Researcher: The target is a reverse transcriptase zinc-binding domain-containing protein from the PACMAD clade.

Target sequence: MECQTSISGDASSGQYSSKSTYDMLFLGSTSFGAFERVWKSWAPSKCSFFLWLAMHSRCWTADRLAKRGLPHPIACPLCDQEEETIQHLLISCVFARQFWYLLLRRSGLPNLSPDNALCSLKDWWSRAVEKVPRDLQSGFNSLVILGAWSLWRHRNDCVFNGRSPSLASVLTLAGDELRMWCLAGAKRLNLLSAVVFVFDPG

Starting nanobody, numbered sequentially: EVQLVESGGGVVQPGGSLRLSCVASRITFEYSIFAWYRQTPGNQRDWLATIYEGGRSDYADSVKGRFTVSRDNAKNTVYLQMNSLRPEDTALYYCRDMEYDYWGQGTLVTVSS

Predicted complex (target, then binder):
Amino acid sequence: MECQTSISGDASSGQYSSKSTYDMLFLGSTSFGAFERVWKSWAPSKCSFFLWLAMHSRCWTADRLAKRGLPHPIACPLCDQEEETIQHLLISCVFARQFWYLLLRRSGLPNLSPDNALCSLKDWWSRAVEKVPRDLQSGFNSLVILGAWSLWRHRNDCVFNGRSPSLASVLTLAGDELRMWCLAGAKRLNLLSAVVFVFDPG
Amino acid sequence: EVQLVESGGGVVQPGGSLRLSCVASRITFEYSIFAWYRQTPGNQRDWLATIYEGGRSDYADSVKGRFTVSRDNAKNTVYLQMNSLRPEDTALYYCRDMEYDYWGQGTLVTVSS
């Protein structure tokens, strides 16, 4: 049913597809797929905008505050292991990796959670979505936006309200957001979230 | 109440090996995620490894290839196998339950010639 892109083939093999032709037109570091995932997935506008800023490393994390000479934490407020950048906060941070595992476990997808080999939200997202069943991909994209938004909210709570980082707390935030998004009409996310109740045995 | 009890620490020469144990009580062990940390004097606790309920593991670069985390659900125990130990591995080692945010008391590892 789907048009196959030959990974082993190149233009010299004589095999072409609409995806292969499209990739040639957008050579280099073009983020067209990432743009579509952010803006065409169901999410509140503020969350989509946050993700767009995050993918361009434009969120006000400690590294950006340092460049402006502003007061900033020395280490990541969630893991306390490394300097905070937005890519660290959302993907490579050990707290973030544990959060993604637990969130995706609720949807039956724990094996898609990021590991320490990838340092970029964009790279992880584009690889992970290809492994999701096609009928669930739309909901998965919304869940990625929701998860990243929940990490950002929890990070801000730790920085501005003095809270200690807590996986239980950020999972509660994510669960509350999930319910609100589904009530507001995120039907594809709602389809994916049906697995969440099966996974939570307690 | 959750309790975590580490054991297996001791004094060992450089290049030696130790296996640390962390026994968890009164939790649903097989669903929990556990991590190992260590702390040297005057420093923050450093994350070393995470073991997920499915057996997947994740390591800090500083210990990758030398340390192995594992779990035995039948014994409610998490292990940290430490090989090729170096003096800079001298620290207090902690087990942490990541889902309930509990820490053990720690077990001391001293690596000295």
């Amino acid at each position: 049913m789907e048009c196959q892109t030959s990974i082993s083939g190149d233009a010299s093999s004589g095999q072409y597809s609409s995806k292969s032709t499209y990739d040639m037109l957008f050579l280099g570091s073009t983020s067209f797929g990432a743009f579509e995932r952010v803006w065409k997935s169901w999410a509140p506008s503020k969350c989509s905008f946050f993700l767009w800023l995050a993918m361009h490393s434009r969120c006000w994390t400690a590294d950006r505050l340092a460049k402006r000479g502003l007061p900033h934490p020395i280490a990541c407020p969630l893991c306390d292991q490394e300097e905070e950048t937005i890519q660290h906060l959302l993907i490579s941070c050990v707290f973030a990796r544990q959060f993604w595992y637990l969130l995706l476990r609720r949807s039956g997808l724990p094996n898609l959670s990021p590991d320490n080999a990838l340092c970029s939200l964009k790279d992880w997202w584009s690889r992970a979505v290809e492994k999701v069943p096609r009928d669930l991909q739309s909901g998965f994209n919304s869940l990625v936006i929701l998860g990243a938004w929940s990490l950002w909210r929890h990070r801000n709570d730790c920085v501005f309200n003095g809270r200690s980082p807590s996986l239980a707390s950020v999972l509660t935030l994510a669960g509350d957001e999930l319910r609100m998004w589904c009530l507001a009409g995120a039907k594809r996310l709602n389809l994916l979230s049906a697995v969440v109740f099966v996974f939570d045995p307690g | 109440e959750v309790q975590l009890v580490e054991s297996g620490g001791g004094v060992v020469q450089p290049g030696g090996s130790l296996r640390l144990s962390c026994v968890a009580s009164r939790i649903t062990f097989e669903y929990s995620i556990f991590a190992w940390y260590r702390q040297t004097p005057g420093n923050q606790r450093d994350w070393l490894a995470t073991i997920y309920e499915g057996g997947r593991s994740d390591y800090a670069d500083s210990v990758k290839g030398r340390f192995t985390v594992s779990r035995d659900n039948a014994k409610n125990t998490v292990y940290l196998q430490m090989n090729s130990l170096r003096p800079e591995d001298t620290a207090l080692y902690y087990c942490r339950d990541m889902e309930y945010d509990y820490w053990g008391q720690g077990t001391l590892v001293t690596v000295s010639s």

Modeller: All structures and binding effects here are predictions from modelled interfaces, not measurements.

Researcher: What would you expect from G54S/R56D in the binder?

Modeller: Expect much weaker binding than the starting design, our reference. In CDR2, Gly54 grazes the target's Tyr101, while Arg56 hydrogen-bonds to its Ser113 and the backbone of Pro114. The variant has no reliable pose. Aspartate probably lacks the reach and donor groups for those bonds, though Ser54 may contribute.

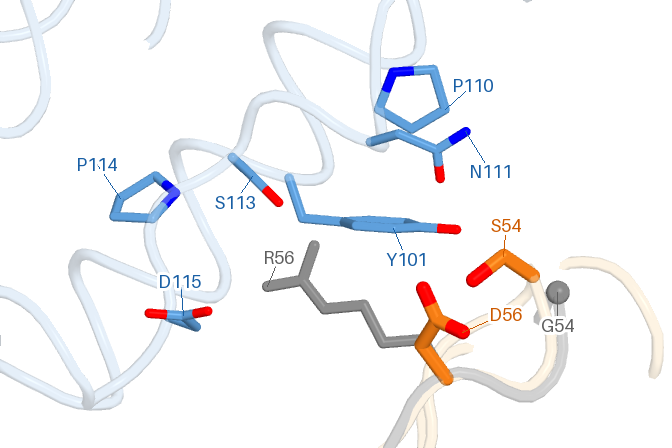
G54S/R56D on the reference pose near Tyr101, Ser113 and Pro114, with old side chains gray, new ones orange and target residues blue. In every panel, a dashed line is a polar contact in that particular model; some don't hold up in repeat predictions, and the text doesn't count them.

Researcher: What is the predicted consequence of G55D?

Modeller: Improvement. This CDR2 position makes no lasting target contact as either residue, and the binder's Glu53 stops packing against the target's Arg105, so contacts don't explain the gain. This design becomes the reference.

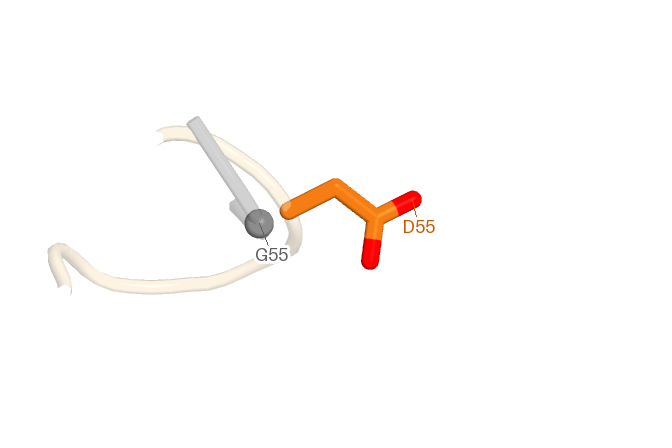
G55D, with no target residue close enough to draw.

Researcher: Does Y31E/E53P favour binding or disfavour it?

Modeller: The prediction favours it, and both changes carry forward. In CDR1, Glu31 keeps Tyr31's backbone hydrogen bond to the target's Arg105. In CDR2, Pro53 trades a salt bridge with that arginine for packing against the target's Tyr101. The binder shifts, its Tyr52 gaining a bond to the target's Gln98 backbone while its framework loses bonds to the target's Gln81. Neither change can be credited separately.

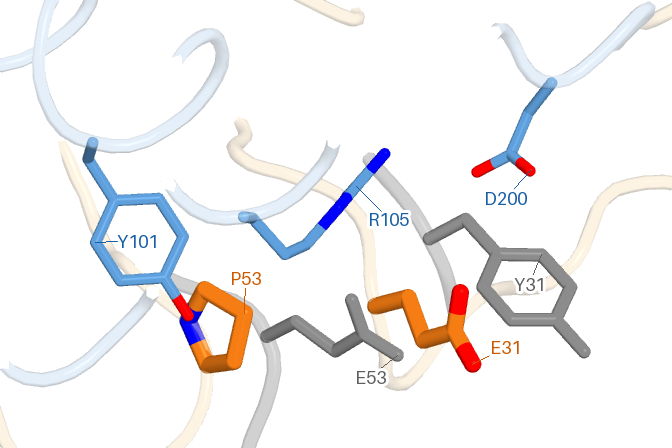
Y31E/E53P beside the target's Tyr101 and Arg105.

Researcher: Does I33E/Y52R leave binding intact?

Modeller: No, predicted binding is severely impaired, with no convincing pose. Ile33 in CDR1 and Tyr52 in CDR2 both lie against the target's helical Gln98 and Tyr101, and Ile33 also reaches its Leu102. Burying charged side chains on this largely nonpolar patch is probably costly.

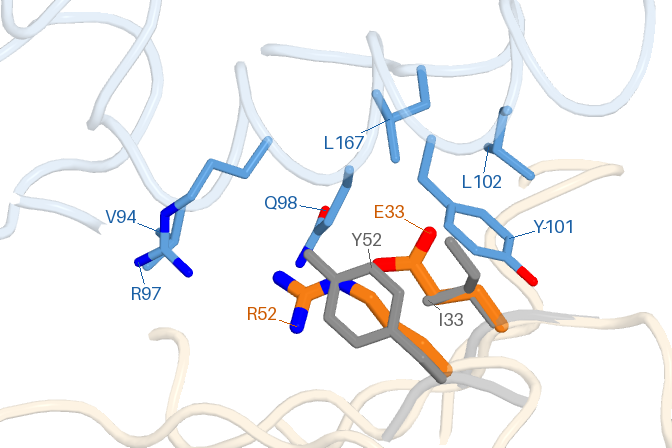
I33E/Y52R on the reference pose, near the target's Gln98, Tyr101 and Leu102.

Researcher: Is I33L/Y52I something I'd regret ordering?

Modeller: Probably; modelled binding gets worse. Leu33 keeps isoleucine's packing partners. Ile52 still touches the target's Tyr101, but loses tyrosine's packing and hydrogen bond with its Gln98. Hydrophobicity alone seems insufficient, although either change could be responsible.

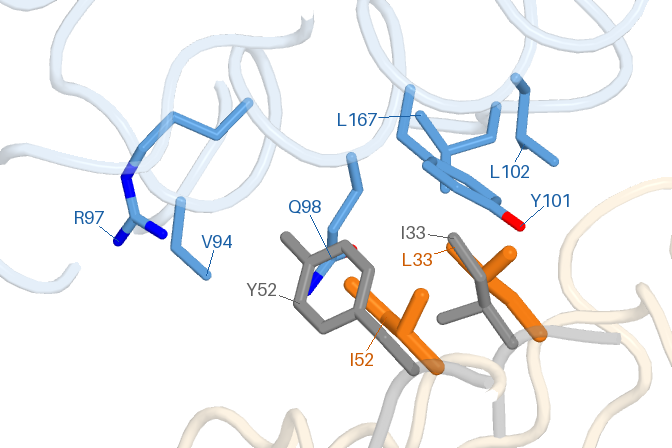
I33L/Y52I beside the target's Gln98, Tyr101 and Leu102.

Researcher: Classify the effect of I33F/M98I on affinity: enhancing, neutral or detrimental?

Modeller: Detrimental, as predicted. Phe33 meets the same target residues as Ile33, while position 98 in CDR3 moves from the target's Leu167 to its Gln98. The pose shifts, and the binder's Thr50 loses its hydrogen bond and packing with that glutamine. New bonds elsewhere apparently don't compensate.

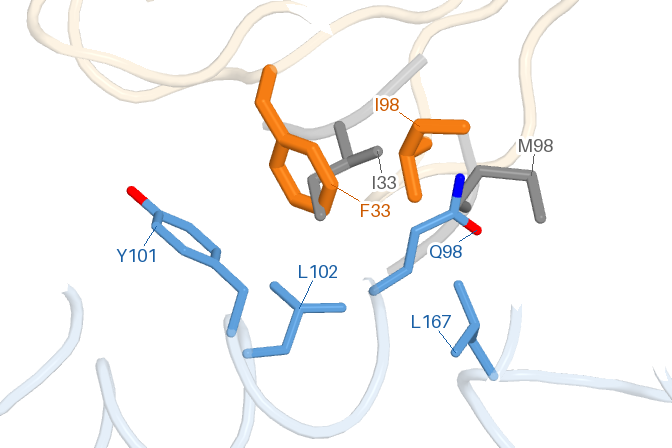
I33F/M98I near the target's Gln98, Tyr101, Leu102 and Leu167.

Researcher: What should I expect with R56I/M98W?

Modeller: Expect far weaker binding, with no dependable pose. Arg56 sits close to the target's like-charged Arg97, but also bonds to its Pro114 backbone and packs against Asp115. Isoleucine removes the charge but cannot make that bond. Tryptophan may also be too bulky where Met98 meets the target's Leu167.

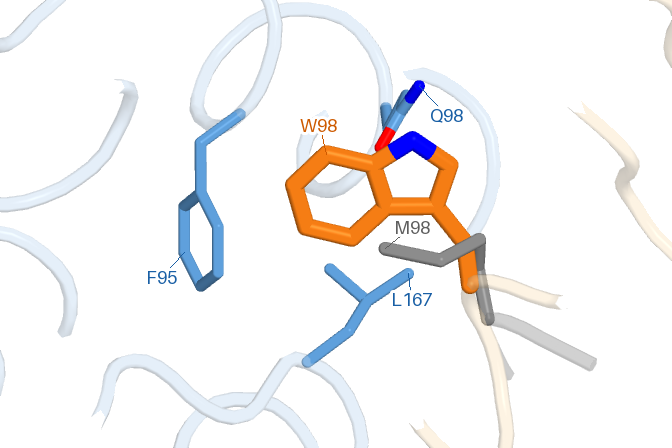
M98W near the target's Phe95, Gln98 and Leu167.

Researcher: A verdict on the predicted effect of R56S?

Modeller: Decline. Ser56 only brushes the target's Tyr101, giving up arginine's contacts with its Pro114 and Asp115. The binder moves, regaining framework bonds to the target's Gln81, but Glu31, Ile33 and Tyr52 each lose a hold on the target helix. This lone change suggests arginine's reach matters despite the nearby positive charge.

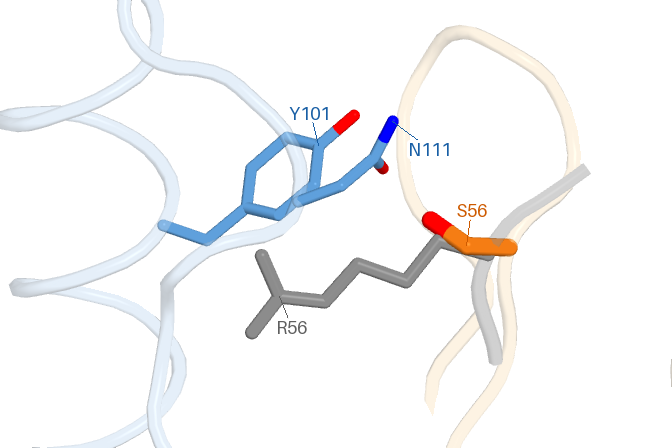
R56S near the target's Tyr101 and Asn111, with the old binder laid onto the new pose.

Researcher: Is binding favoured or disfavoured by P53Y/E99Y?

Modeller: Favoured, by prediction, making this the reference. Proline touches only the target's Tyr101; Tyr53 packs against its Tyr101, Leu102 and Arg105 and adds a backbone hydrogen bond to Tyr101. In CDR3, Glu99 gives up contact with the target's Leu102 and salt bridges to Arg105 and Arg106, and Tyr99 settles against its Ala168 and Leu171. The pose shifts, with framework Gln44 and Arg45 bonding to the target's Asp80 and Gln81. Broader packing plausibly outweighs the lost charge pairs.

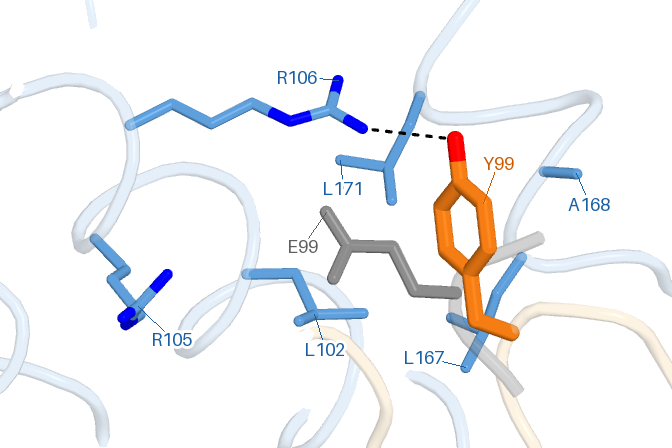
E99Y near the target's Arg105, Arg106, Ala168 and Leu171.

Researcher: Does binding survive I33V/M98V?

Modeller: No, it is predicted to fall sharply, and no trustworthy pose emerges. The binder's Ile33 and Met98 both rest on the target's Gln98, with Ile33 also against its Leu102. Shortening both may leave that helix poorly covered.

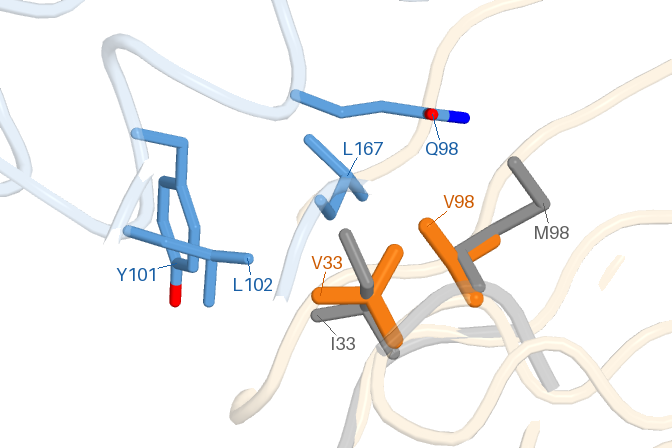
I33V/M98V on the reference pose, near the target's Gln98, Leu102 and Leu167.

Researcher: Would I regret ordering Y53P?

Modeller: Probably, as predicted binding drops. Pro53 keeps packing against the target's Tyr101, but loses the backbone bond and the reach to its Leu102 and Arg105. The binder's Glu31 gains a salt bridge with that arginine, apparently too little compensation. This reversal isolates a benefit from Tyr53.

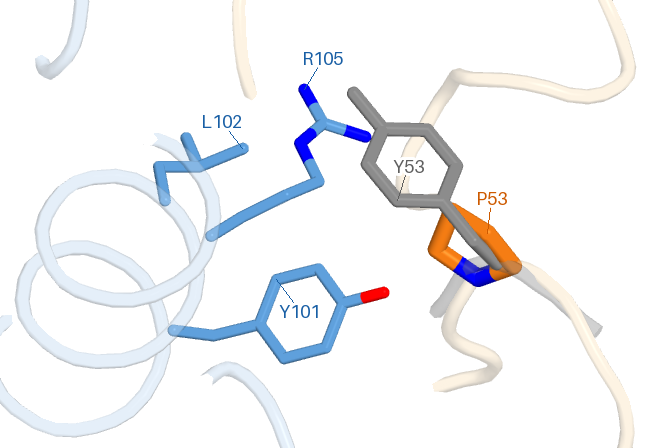
Y53P beside the target's Tyr101, Leu102 and Arg105.

Researcher: Is I33V/Y53P enhancing, neutral or detrimental?

Modeller: Strongly detrimental in the model. Val33 still touches the target's Gln98 and Leu102. Pro53 bonds to its Tyr101 and touches Arg105, but loses tyrosine's packing on Tyr101 and Leu102. The drop exceeds that of Y53P alone, suggesting that valine adds a cost despite keeping the same partners.

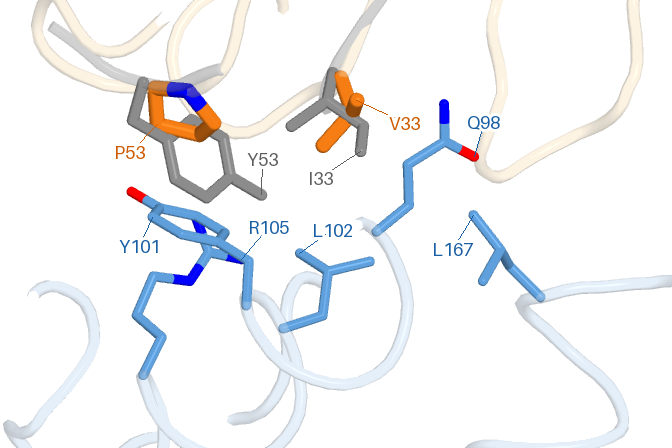
I33V/Y53P near the target's Gln98, Tyr101, Leu102 and Arg105.

Researcher: What would you expect if Y53P/M98V were applied?

Modeller: Expect much weaker binding; the model cannot place this binder confidently. The changes remove Tyr53's ring from the target's Tyr101, Leu102 and Arg105, and shorten the side chain facing its Gln98. Y53P alone is milder, which points to an added penalty from Val98.

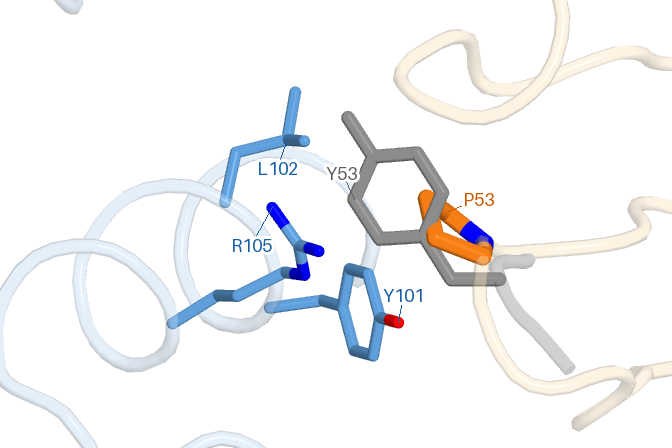
Y53P on the reference pose, beside the target's Tyr101, Leu102 and Arg105.

Researcher: How would you sum up the prediction for M98V alone?

Modeller: Decline, and a steep one, without a credible pose. Met98's only steady partner is the target's Gln98, yet this change suffices to unsettle the modelled complex. A long, flexible, unbranched side chain probably fits here in a way that short, branched valine cannot.

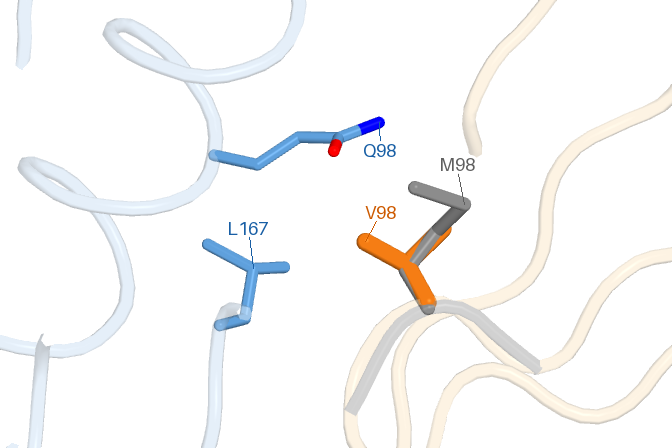
M98V on the reference pose, near the target's Gln98 and Leu167.

Researcher: Does T50V/R56L work for or against binding?

Modeller: Heavily against, by prediction, with no settled pose. In CDR2, Thr50 packs against and hydrogen-bonds to the target's Gln98; valine has a similar shape but no hydroxyl. Arg56 lies against the target's Tyr101 and bonds to its Ser113 and Pro110 backbone, bonds that leucine's side chain cannot supply. Either polar loss could matter.

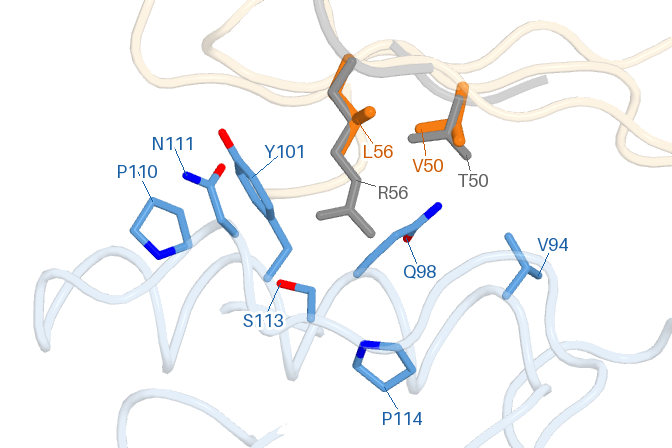
T50V/R56L on the reference pose, near the target's Gln98, Tyr101, Pro110 and Ser113.

Researcher: Is binding left intact by G54K/M98V?

Modeller: No, predicted binding is badly impaired and the pose is uncertain. Gly54 has no stable target contact, while Met98 packs against the target's Gln98. M98V already has this effect alone, so we learn only that Lys54 doesn't rescue it.

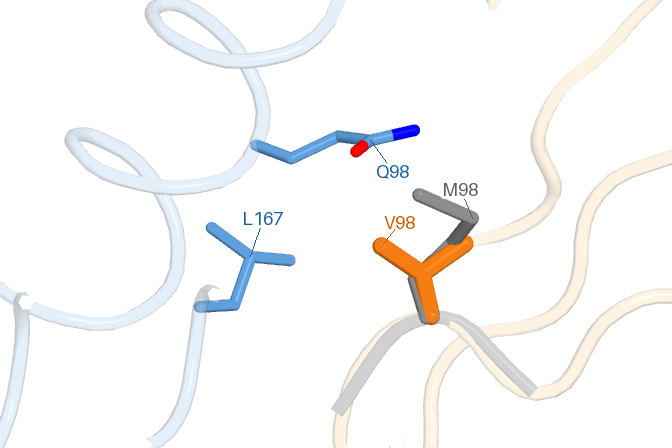
M98V on the reference pose, beside the target's Gln98 and Leu167.

Researcher: Is I33V/Y99E an order I'd regret?

Modeller: Probably; computed binding gets much worse. Val33 exchanges the target's Gln98 for Tyr101, keeping Leu102. Glu99 forms a salt bridge with the target's Arg106 but abandons its Ala168 and Leu171, and the binder's Tyr53 and Arg56 also lose packing. Nonpolar contact may suit position 99 better, but the accompanying valine prevents a clean test.

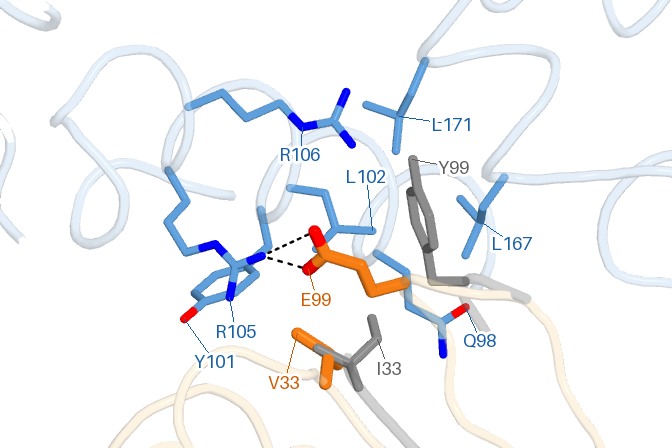
I33V/Y99E near the target's Tyr101, Leu102, Arg106 and Leu171.

Researcher: How would you classify I33V/M98I?

Modeller: Highly detrimental to predicted affinity. Both positions leave the target's Gln98 and merely graze its Lys131 and Glu130, respectively. The displaced binder also loses Thr50's packing on the target's Gln98, Tyr53's on Tyr101 and Gln44's bond to Asp80. Together, these modest changes seem to spoil the fit against the helix.

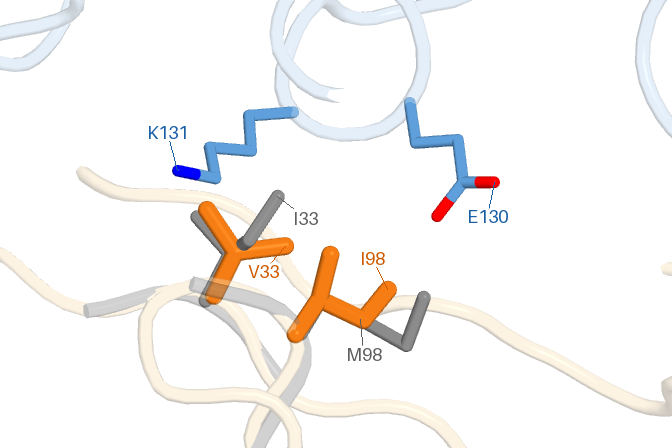
I33V/M98I near the target's Glu130 and Lys131, with the old binder laid onto the new pose.

Researcher: Which design comes out best overall?

Modeller: The one carrying Y31E/E53Y/G55D/E99Y relative to the start. It has a confidently modelled interface and is predicted to bind far better than the starting nanobody.

Final sequence: EVQLVESGGGVVQPGGSLRLSCVASRITFEESIFAWYRQTPGNQRDWLATIYYGDRSDYADSVKGRFTVSRDNAKNTVYLQMNSLRPEDTALYYCRDMYYDYWGQGTLVTVSS

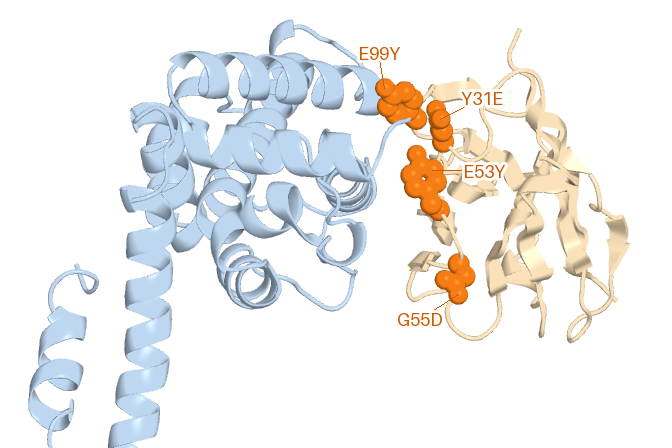
The final complex, with the target pale blue, the binder pale orange and side chains that differ from the start as orange spheres.

Researcher: What does this target want from a binder?

Modeller: The predictions favour close coverage of the target helix bearing Gln98, Tyr101, Leu102 and Arg105. On the binder, that means isoleucine at 33, a small hydroxyl-bearing residue at 50, tyrosines at 52 and 53, and flexible methionine at 98. Tyr99 extends the packing to the target's Ala168 and Leu171.

Around that core, they favour polar contacts. The binder's long Arg56 reaches the target loop at Pro110 and Ser113, its Asp58 pairs with the target's Arg97, and Asp58 and Tyr59 bond to the target's Asn116. Framework Gln44, Arg45 and Trp47 hold the target's Asp80 and Gln81, with Trp47 also against its Val94. Asp55 helps for reasons the contacts don't reveal.

The predictions argue against valine at binder position 98, proline in place of Tyr53 and serine in place of Arg56, each shown by a lone change. Replacing Ile33, putting charges at 33 and 52, or removing Thr50's hydroxyl also looks unfavourable, though that evidence comes from combined changes. Gaining a salt bridge to the target's arginines at the expense of packing does not pay off in these models.